Q: A proline sits in a loop at the site in question on RuvA, the Holliday junction branch migration subunit from Candidatus Kryptonia. How does a nanobody meet it and the surrounding surface?

Target sequence, possibly a single domain: MIFALEGKVVSKSPTEVVIDVGGVSYLVYIPVTVYDKIGDVGSNVKLYTYLIVKDEEMFLYGFSSVEEREFFKLLISVSGIGPKMAQAIMSGMSVEELKNSIVQGDVSTLVSIPGVGKKTAERVIVELRDKIAKIEFAGKPLEFISSDQVEVRNEALLALISLGFTRQVAEKAIRLAIKENEKKEFTVEELVKLALRHVTSR

Starting nanobody: QVQLQESGGGLVQPGGSLRLSCAASGSLFSLYYIGWYRQPPGKQREWVATILFNGRTFYADSVKGRFAISRDNAKNTVYLQMNDLKPEDTAVYYCNASLGDTTSWGQGTQVTVSS

A model of the two together, with the target as the first chain:
């Protein structure tokens, strides 16, 4: 419903910011990692927001990028992780650090975040590892690859699925193929050939 | 869960000092991060200072340079050292602890700055 707010900082703390948008002041809950990126009181700010409705109350959560907003949505999709817990998780580590820890199955790093026990960390890894691989291949690389290369990766993924591999296996194979070849531009055929080496090795 | 008890409030003259304590009961105090809030007479509660689980501190502009927040994990206690107190610092001071979806508030301690 409310995708973004752009306005002036009225007040801020490590967990929330008040943004004046044309005379309407919005209370927005933020991770500390977002607090670090917003300016002082009186400065302009744009946050990407996600509206949570609970028991007839409305809560806005705010992020510095669409990537952070989408990662928040992934976190709250995990059983046992509500919006406040996801805010705390994203305050303890950057999205990049969280993704790396989840992909590597690094339980010990995740449990270092206050309120994240071993069972929660294991659930996060199990439930999100594949979803993060999807984001990494399908939608994340606006900063790192061209939009035509995002389409090439999607087409390679669909080709592997049409060959009978699961989405999880296909996404992992493509990721490994890209990493091992350290080039930023592939044809669809080239990427499929390289990725097939990783599905057969499993 | 954390149960919080503030102490150290009182009456003090302008320019004076007080040290507030927030004692926590509970085995997981070191996993929480703690904020101090205050409610001036007839006004809404406002944020004062926060200390994170990693020791990093934050202050509202109105108290920067005068107040210092610290934590002693061995004693499960957070302190707010308040120096150079002003009449506008008069309020009920609340300790707040957050861990995931759990938020705990203390009962509050009165600070009155009056000549």

A: Numbered sequentially along each chain, that is target Pro114, met by binder Leu31, Phe53 and Leu99. Binder Trp47, Thr50, Leu52 and Phe58 cover a patch around target Pro14, Val32 and Tyr35. Binder Arg56 pairs with target Asp36, and binder Asp101 reaches target Lys84. All structures and binding effects here are computed, with no experimental test.

Q: With this nanobody as the reference, could the CDR2 swaps Phe53Asp and Arg56His boost binding?

A: No, predicted binding falls sharply. The ring against target Pro114 and the salt bridge to target Asp36 are removed together, and the variant cannot be placed reliably. Either loss could be responsible.

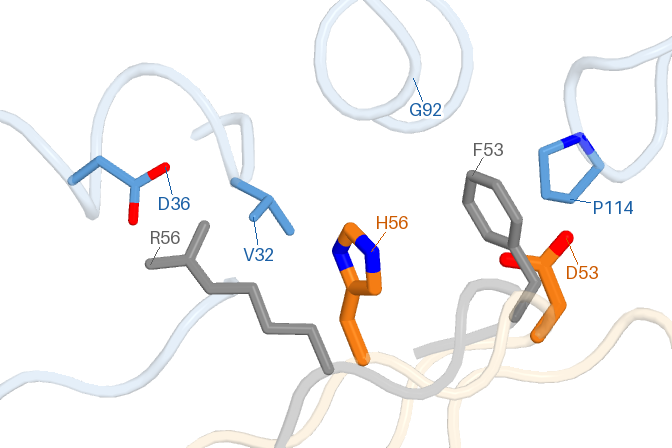
Phe53Asp and Arg56His near target Asp36 and Pro114, with old side chains gray, new ones orange and target residues blue. Throughout, dashed lines are the polar contacts of just the one model drawn; a bond that most other predictions lack is treated as absent in the text.

Q: Should Gly100Leu, in CDR3, go into affinity maturation?

A: No, it seems to undermine binding in the model. The glycine grazes target Lys84 and Met85, while the leucine variant finds no dependable pose. The contacts do not reveal why.

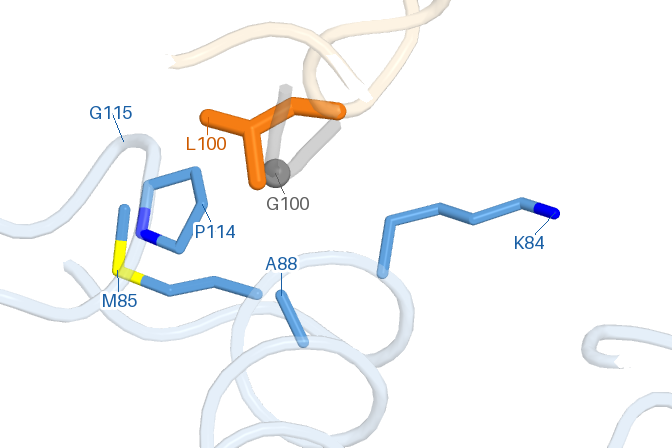
Gly100Leu near target Lys84 and Met85.

Q: Can Leu31Asn in CDR1, with Asp101Glu in CDR3, be regarded as beneficial?

A: Yes, the pair is predicted to help and becomes the reference. Asn31 loosens contact with target Pro114. Glu101 keeps the backbone hydrogen bond to target Lys84, adds one to Met85 and reaches Gly82. Its extra length may explain the gain, though neither swap is isolated.

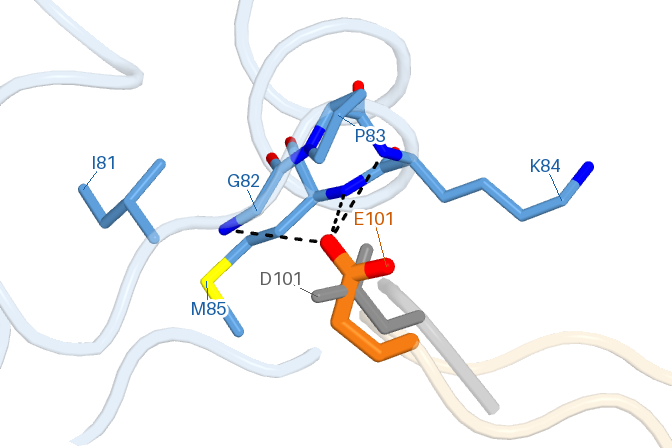
Asp101Glu beside target Gly82, Lys84 and Met85.

Q: Could Phe53Tyr with Arg56Tyr strengthen binding?

A: No, expected binding is far weaker, with no trustworthy pose. Tyrosine preserves the ring that meets target Pro114, but cannot supply the positive charge facing target Asp36, which makes position 56 the likelier cause.

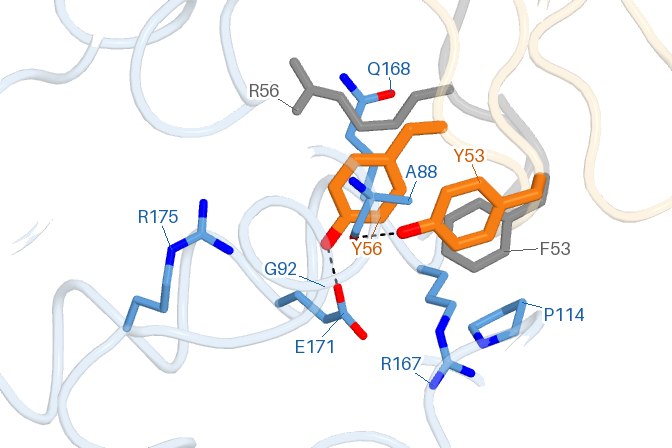
Phe53Tyr and Arg56Tyr with target Gly92, Pro114, Arg167 and Glu171.

Q: Should Asn31Thr, Leu52Gln and Leu99Pro go forward?

A: They are optional; predicted binding is about level, and the reference stays. Thr31 still skims target Pro114, Gln52 loosens contact with target Val32, and Pro99 trades target Pro114 and Gly115 for Thr15. Binder Tyr33 gains target Val32, while Glu101 loses target Gly82 and Met85. Gains and losses may cancel.

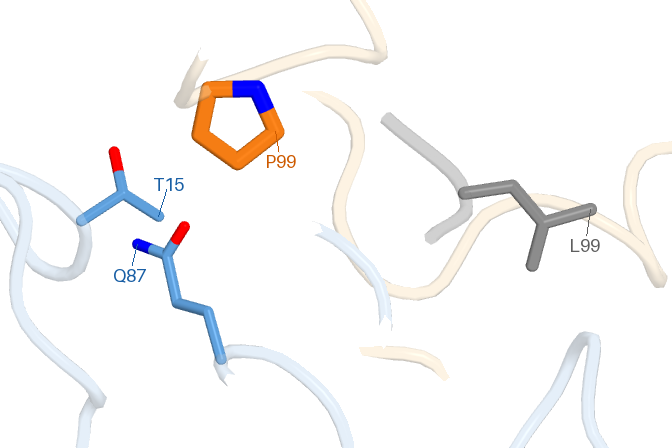
Leu99Pro near target Thr15 and Gln87, with the old binder laid onto the new pose.

Q: Is Phe53Tyr alone beneficial?

A: No, it is computed to be inconsequential and is left out. Either ring rests on target Pro114, although binder Glu101 loses its hydrogen bond to target Met85. This points to Arg56Tyr as the trouble in the earlier pair.

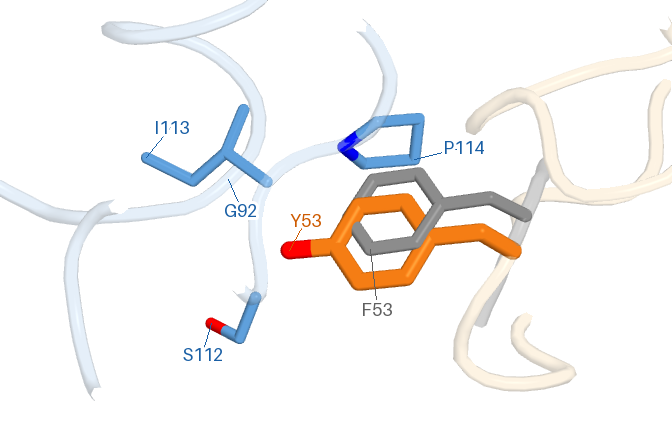
Phe53Tyr beside target Ile113 and Pro114.

Q: Could Arg56His, Phe58Val and Glu101Asn boost binding?

A: No, they likely reduce it in the model. The salt bridge to target Asp36 disappears. Of the target's Pro14, Val32 and Tyr35, the smaller Val58 reaches only Val32, and Asn101 gives up the backbone hydrogen bonds. The binder shifts, bringing Trp47 against target Tyr35, but its new contacts apparently fail to compensate.

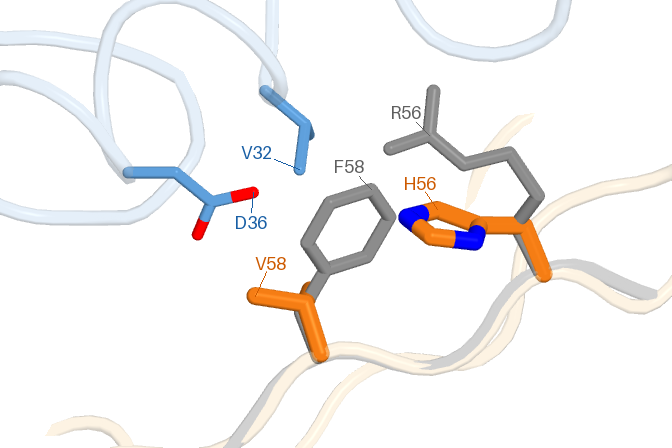
Phe58Val and Arg56His near target Val32 and Asp36, with the old binder laid onto the new pose.

Q: Should Arg56Leu go into affinity maturation?

A: No, it is predicted to undermine binding severely, leaving no credible pose. Leucine offers neither charge nor hydrogen bonds to target Asp36. As a lone swap, it is the clearest evidence that the arginine anchors the interface.

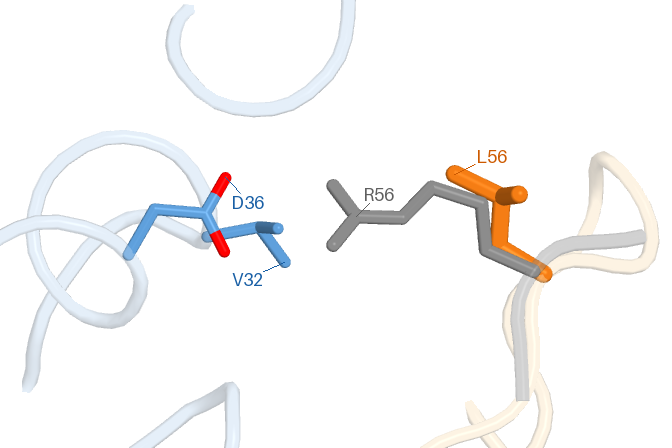
Arg56Leu near target Val32 and Asp36.

Q: Can Leu52Tyr, Arg56Asn and Gly100Ala be considered helpful?

A: No, the set is computed to be detrimental. Tyr52 leaves target Val32 to touch Ser91 and hydrogen-bond to the Ala88 backbone, while Ala100 only brushes target Lys84. Asn56 drops the salt bridge, the pose moves, and binder Glu101 loses its bond to target Lys84. One new hydrogen bond seems too little in return.

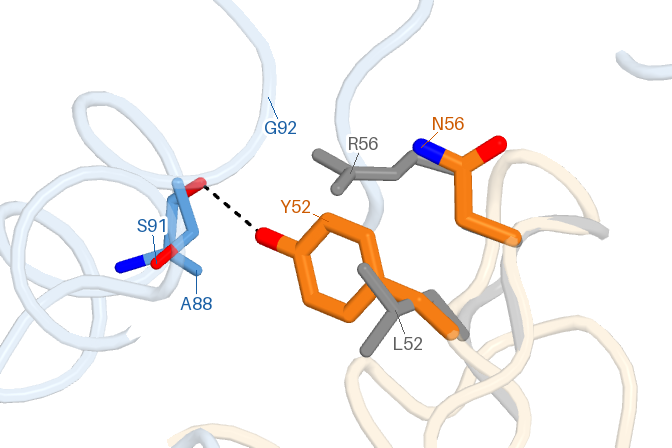
Leu52Tyr and Arg56Asn near target Ala88 and Ser91, with the old binder laid onto the new pose.

Q: Could Asn31Phe, Tyr33Asp and Phe58Tyr improve binding?

A: No, predicted binding drops steeply, and the placement becomes uncertain. The swaps add bulk near target Pro114, a charge near target Ala88 and Ser91, and a hydroxyl at the largely nonpolar patch of target Pro14, Val32 and Tyr35. Any of them could be at fault.

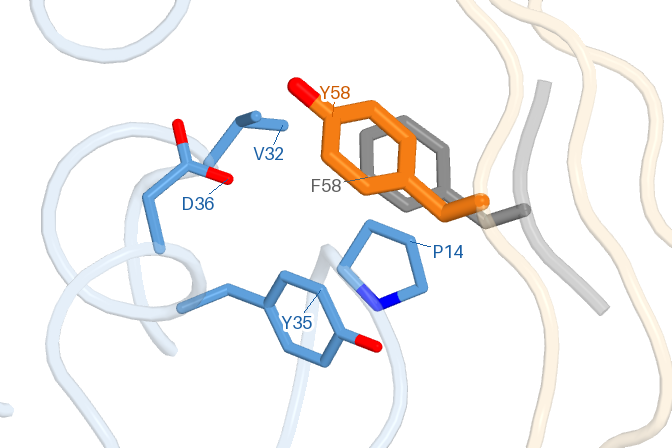
Phe58Tyr among target Pro14, Val32 and Tyr35.

Q: Should Ser98Leu, in CDR3, go forward?

A: Yes, it seems to boost modelled binding and joins the reference. Serine has no lasting target contact, whereas leucine lies against target Lys84, perhaps using the nonpolar stem of that side chain. The gain comes despite binder Leu99 leaving target Pro114 and Gly115.

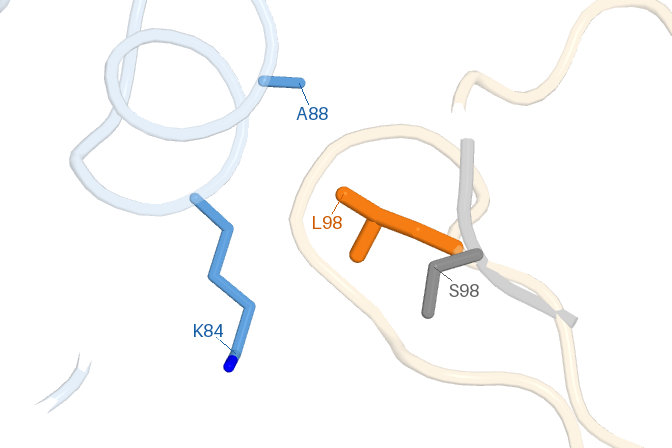
Ser98Leu beside target Lys84 and Ala88.

Q: Are Ser30Thr, Thr50Val and Leu52Ile beneficial?

A: No, they are expected to weaken binding. Thr30 still grazes target Pro114 and Gly115, and Val50 still meets target Pro14, but Ile52 only skims target Val32. Branching close to the backbone may fit less well there, although the swaps cannot be separated.

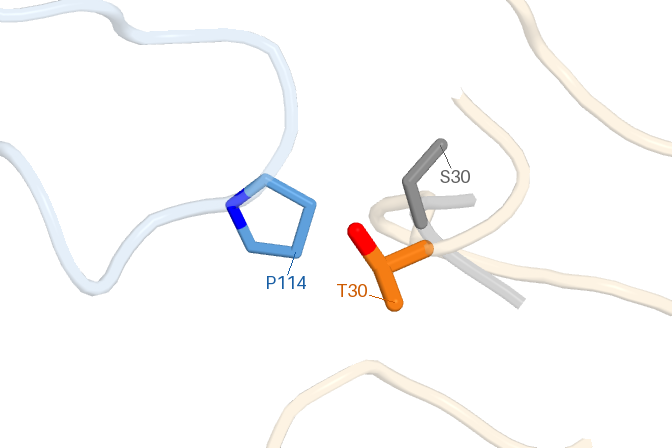
Ser30Thr near target Pro114.

Q: Could Phe53Tyr with Gly100Leu boost binding?

A: No, predicted binding stays about level, so the reference holds. Tyr53 keeps target Pro114, and Leu100 lightly touches target Lys84. As the pose shifts, binder Tyr32 loses target Ala88 and Pro114, Tyr33 moves from target Thr15 to Pro114, and Leu99 gains target Thr15 and Gln87. Leu100's earlier cost evidently depends on its surroundings.

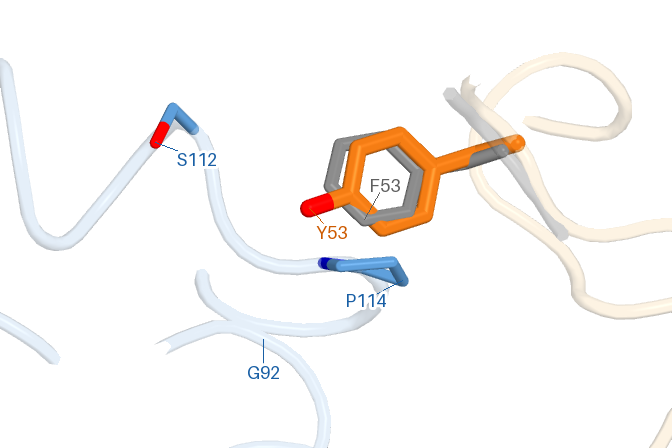
Phe53Tyr beside target Ser112 and Pro114.

Q: Should Asn31His go into affinity maturation?

A: It is optional; modelled binding seems unaffected, and it is not kept. Both side chains make only glancing contact with target Pro114, so little changes.

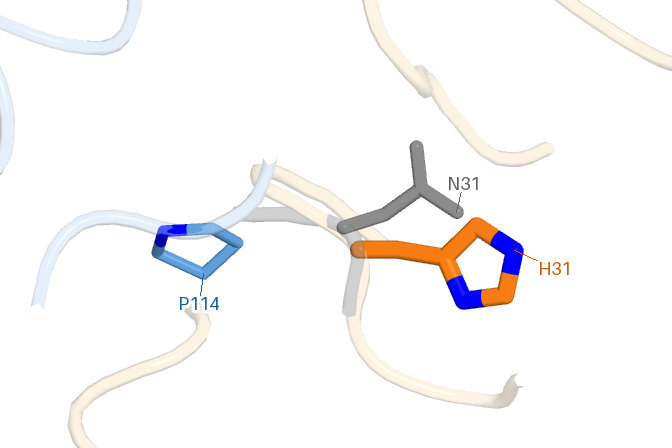
Asn31His near target Pro114.

Q: Can Ile34Met in CDR1, together with Phe53Tyr and Gly100Leu, be regarded as beneficial?

A: Yes, the trio is predicted to help and enters the reference. Tyr53 stays on target Pro114, and Leu100 now nestles against target Met85. The pose shifts, setting binder Asn31 against target Pro114 and Tyr33 against target Val32, though binder Asp61 comes near the like-charged target Asp40. The other two swaps are neutral without Met34, so it appears to make the difference. Like the isoleucine, it makes no stable target contact, and may act by adjusting the loops.

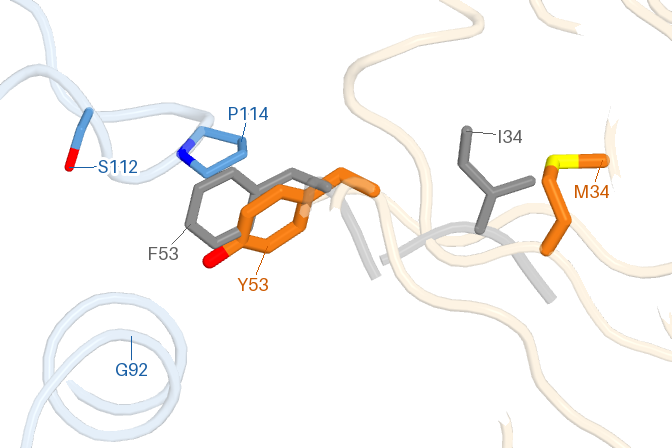
Phe53Tyr and Ile34Met, with target Ser112 and Pro114.

Q: Could Tyr33Asn, Arg56Tyr and Leu98Val strengthen binding?

A: No, computed binding is much weaker, and no convincing pose emerges. Asn33 removes a ring touching target Thr15 and Val32, and Val98 shortens a side chain that now meets target Thr15. Losing the bridge to target Asp36 could be enough by itself.

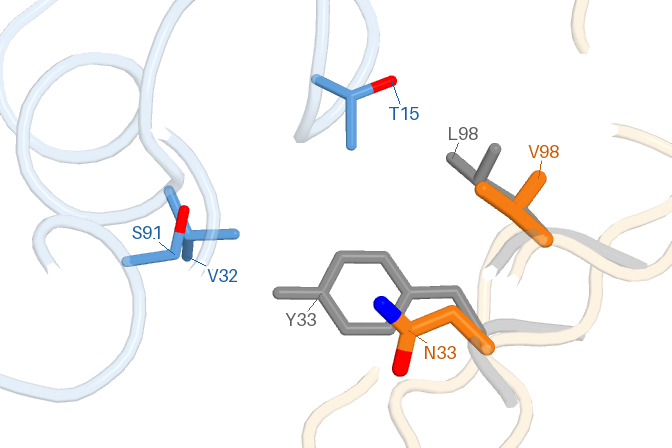
Tyr33Asn and Leu98Val near target Thr15 and Val32, with the variant laid onto the earlier design's pose.

Q: Should Leu52Gln, Tyr53His and Leu100Asn go forward?

A: No, they seem to undermine predicted binding greatly. Gln52 and His53 still touch target Val32 and Pro114 respectively, while Asn100 only brushes target Met85 and its neighbours. More polar side chains may suit these nonpolar partners poorly, but the contacts alone do not explain so large a drop.

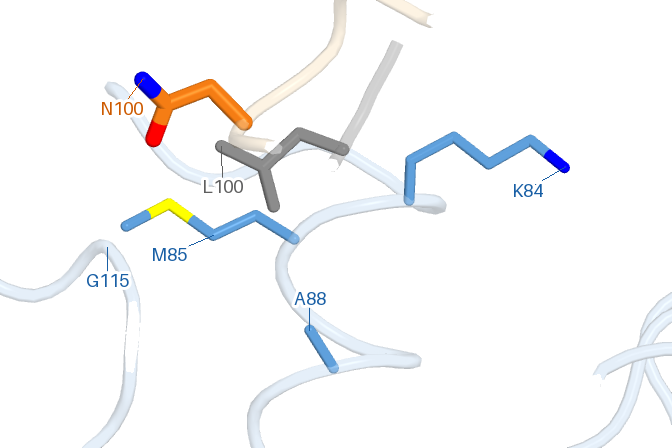
Leu100Asn near target Lys84, Met85 and Gly115.

Q: Which design comes out best overall?

A: The one carrying Leu31Asn, Ile34Met, Phe53Tyr, Ser98Leu, Gly100Leu and Asp101Glu. It is predicted to bind far better than the start, with moderate confidence in its interface.

Its sequence is: QVQLQESGGGLVQPGGSLRLSCAASGSLFSNYYMGWYRQPPGKQREWVATILYNGRTFYADSVKGRFAISRDNAKNTVYLQMNDLKPEDTAVYYCNALLLETTSWGQGTQVTVSS

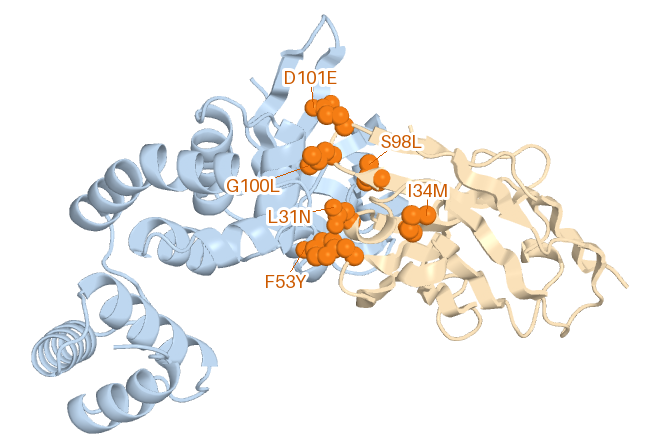
The whole final complex, with the target pale blue, the binder pale orange and side chains that differ from the start as orange spheres.

Q: What does this target want from a binder?

A: The predictions most clearly favor arginine at binder position 56, facing target Asp36; every variant without it fares worse. They favor nonpolar cover for target Pro14, Val32 and Tyr35, supplied by binder Trp47, Leu52 and Phe58 with help from Tyr33 and Thr50. Target Pro114 accepts phenylalanine or tyrosine at binder position 53, while position 31 tolerates several polar residues.

In CDR3, they favor Leu98 and, with less direct evidence, Glu101 beside target Lys84. Binder Leu100 against target Met85 is favored only in combination with Met34 and Tyr53. Above all, the predictions argue against removing the salt bridge. More tentatively, since these swaps come in groups, they discourage shrinking the rings at binder positions 33 and 58, or making several nonpolar contacts polar at once.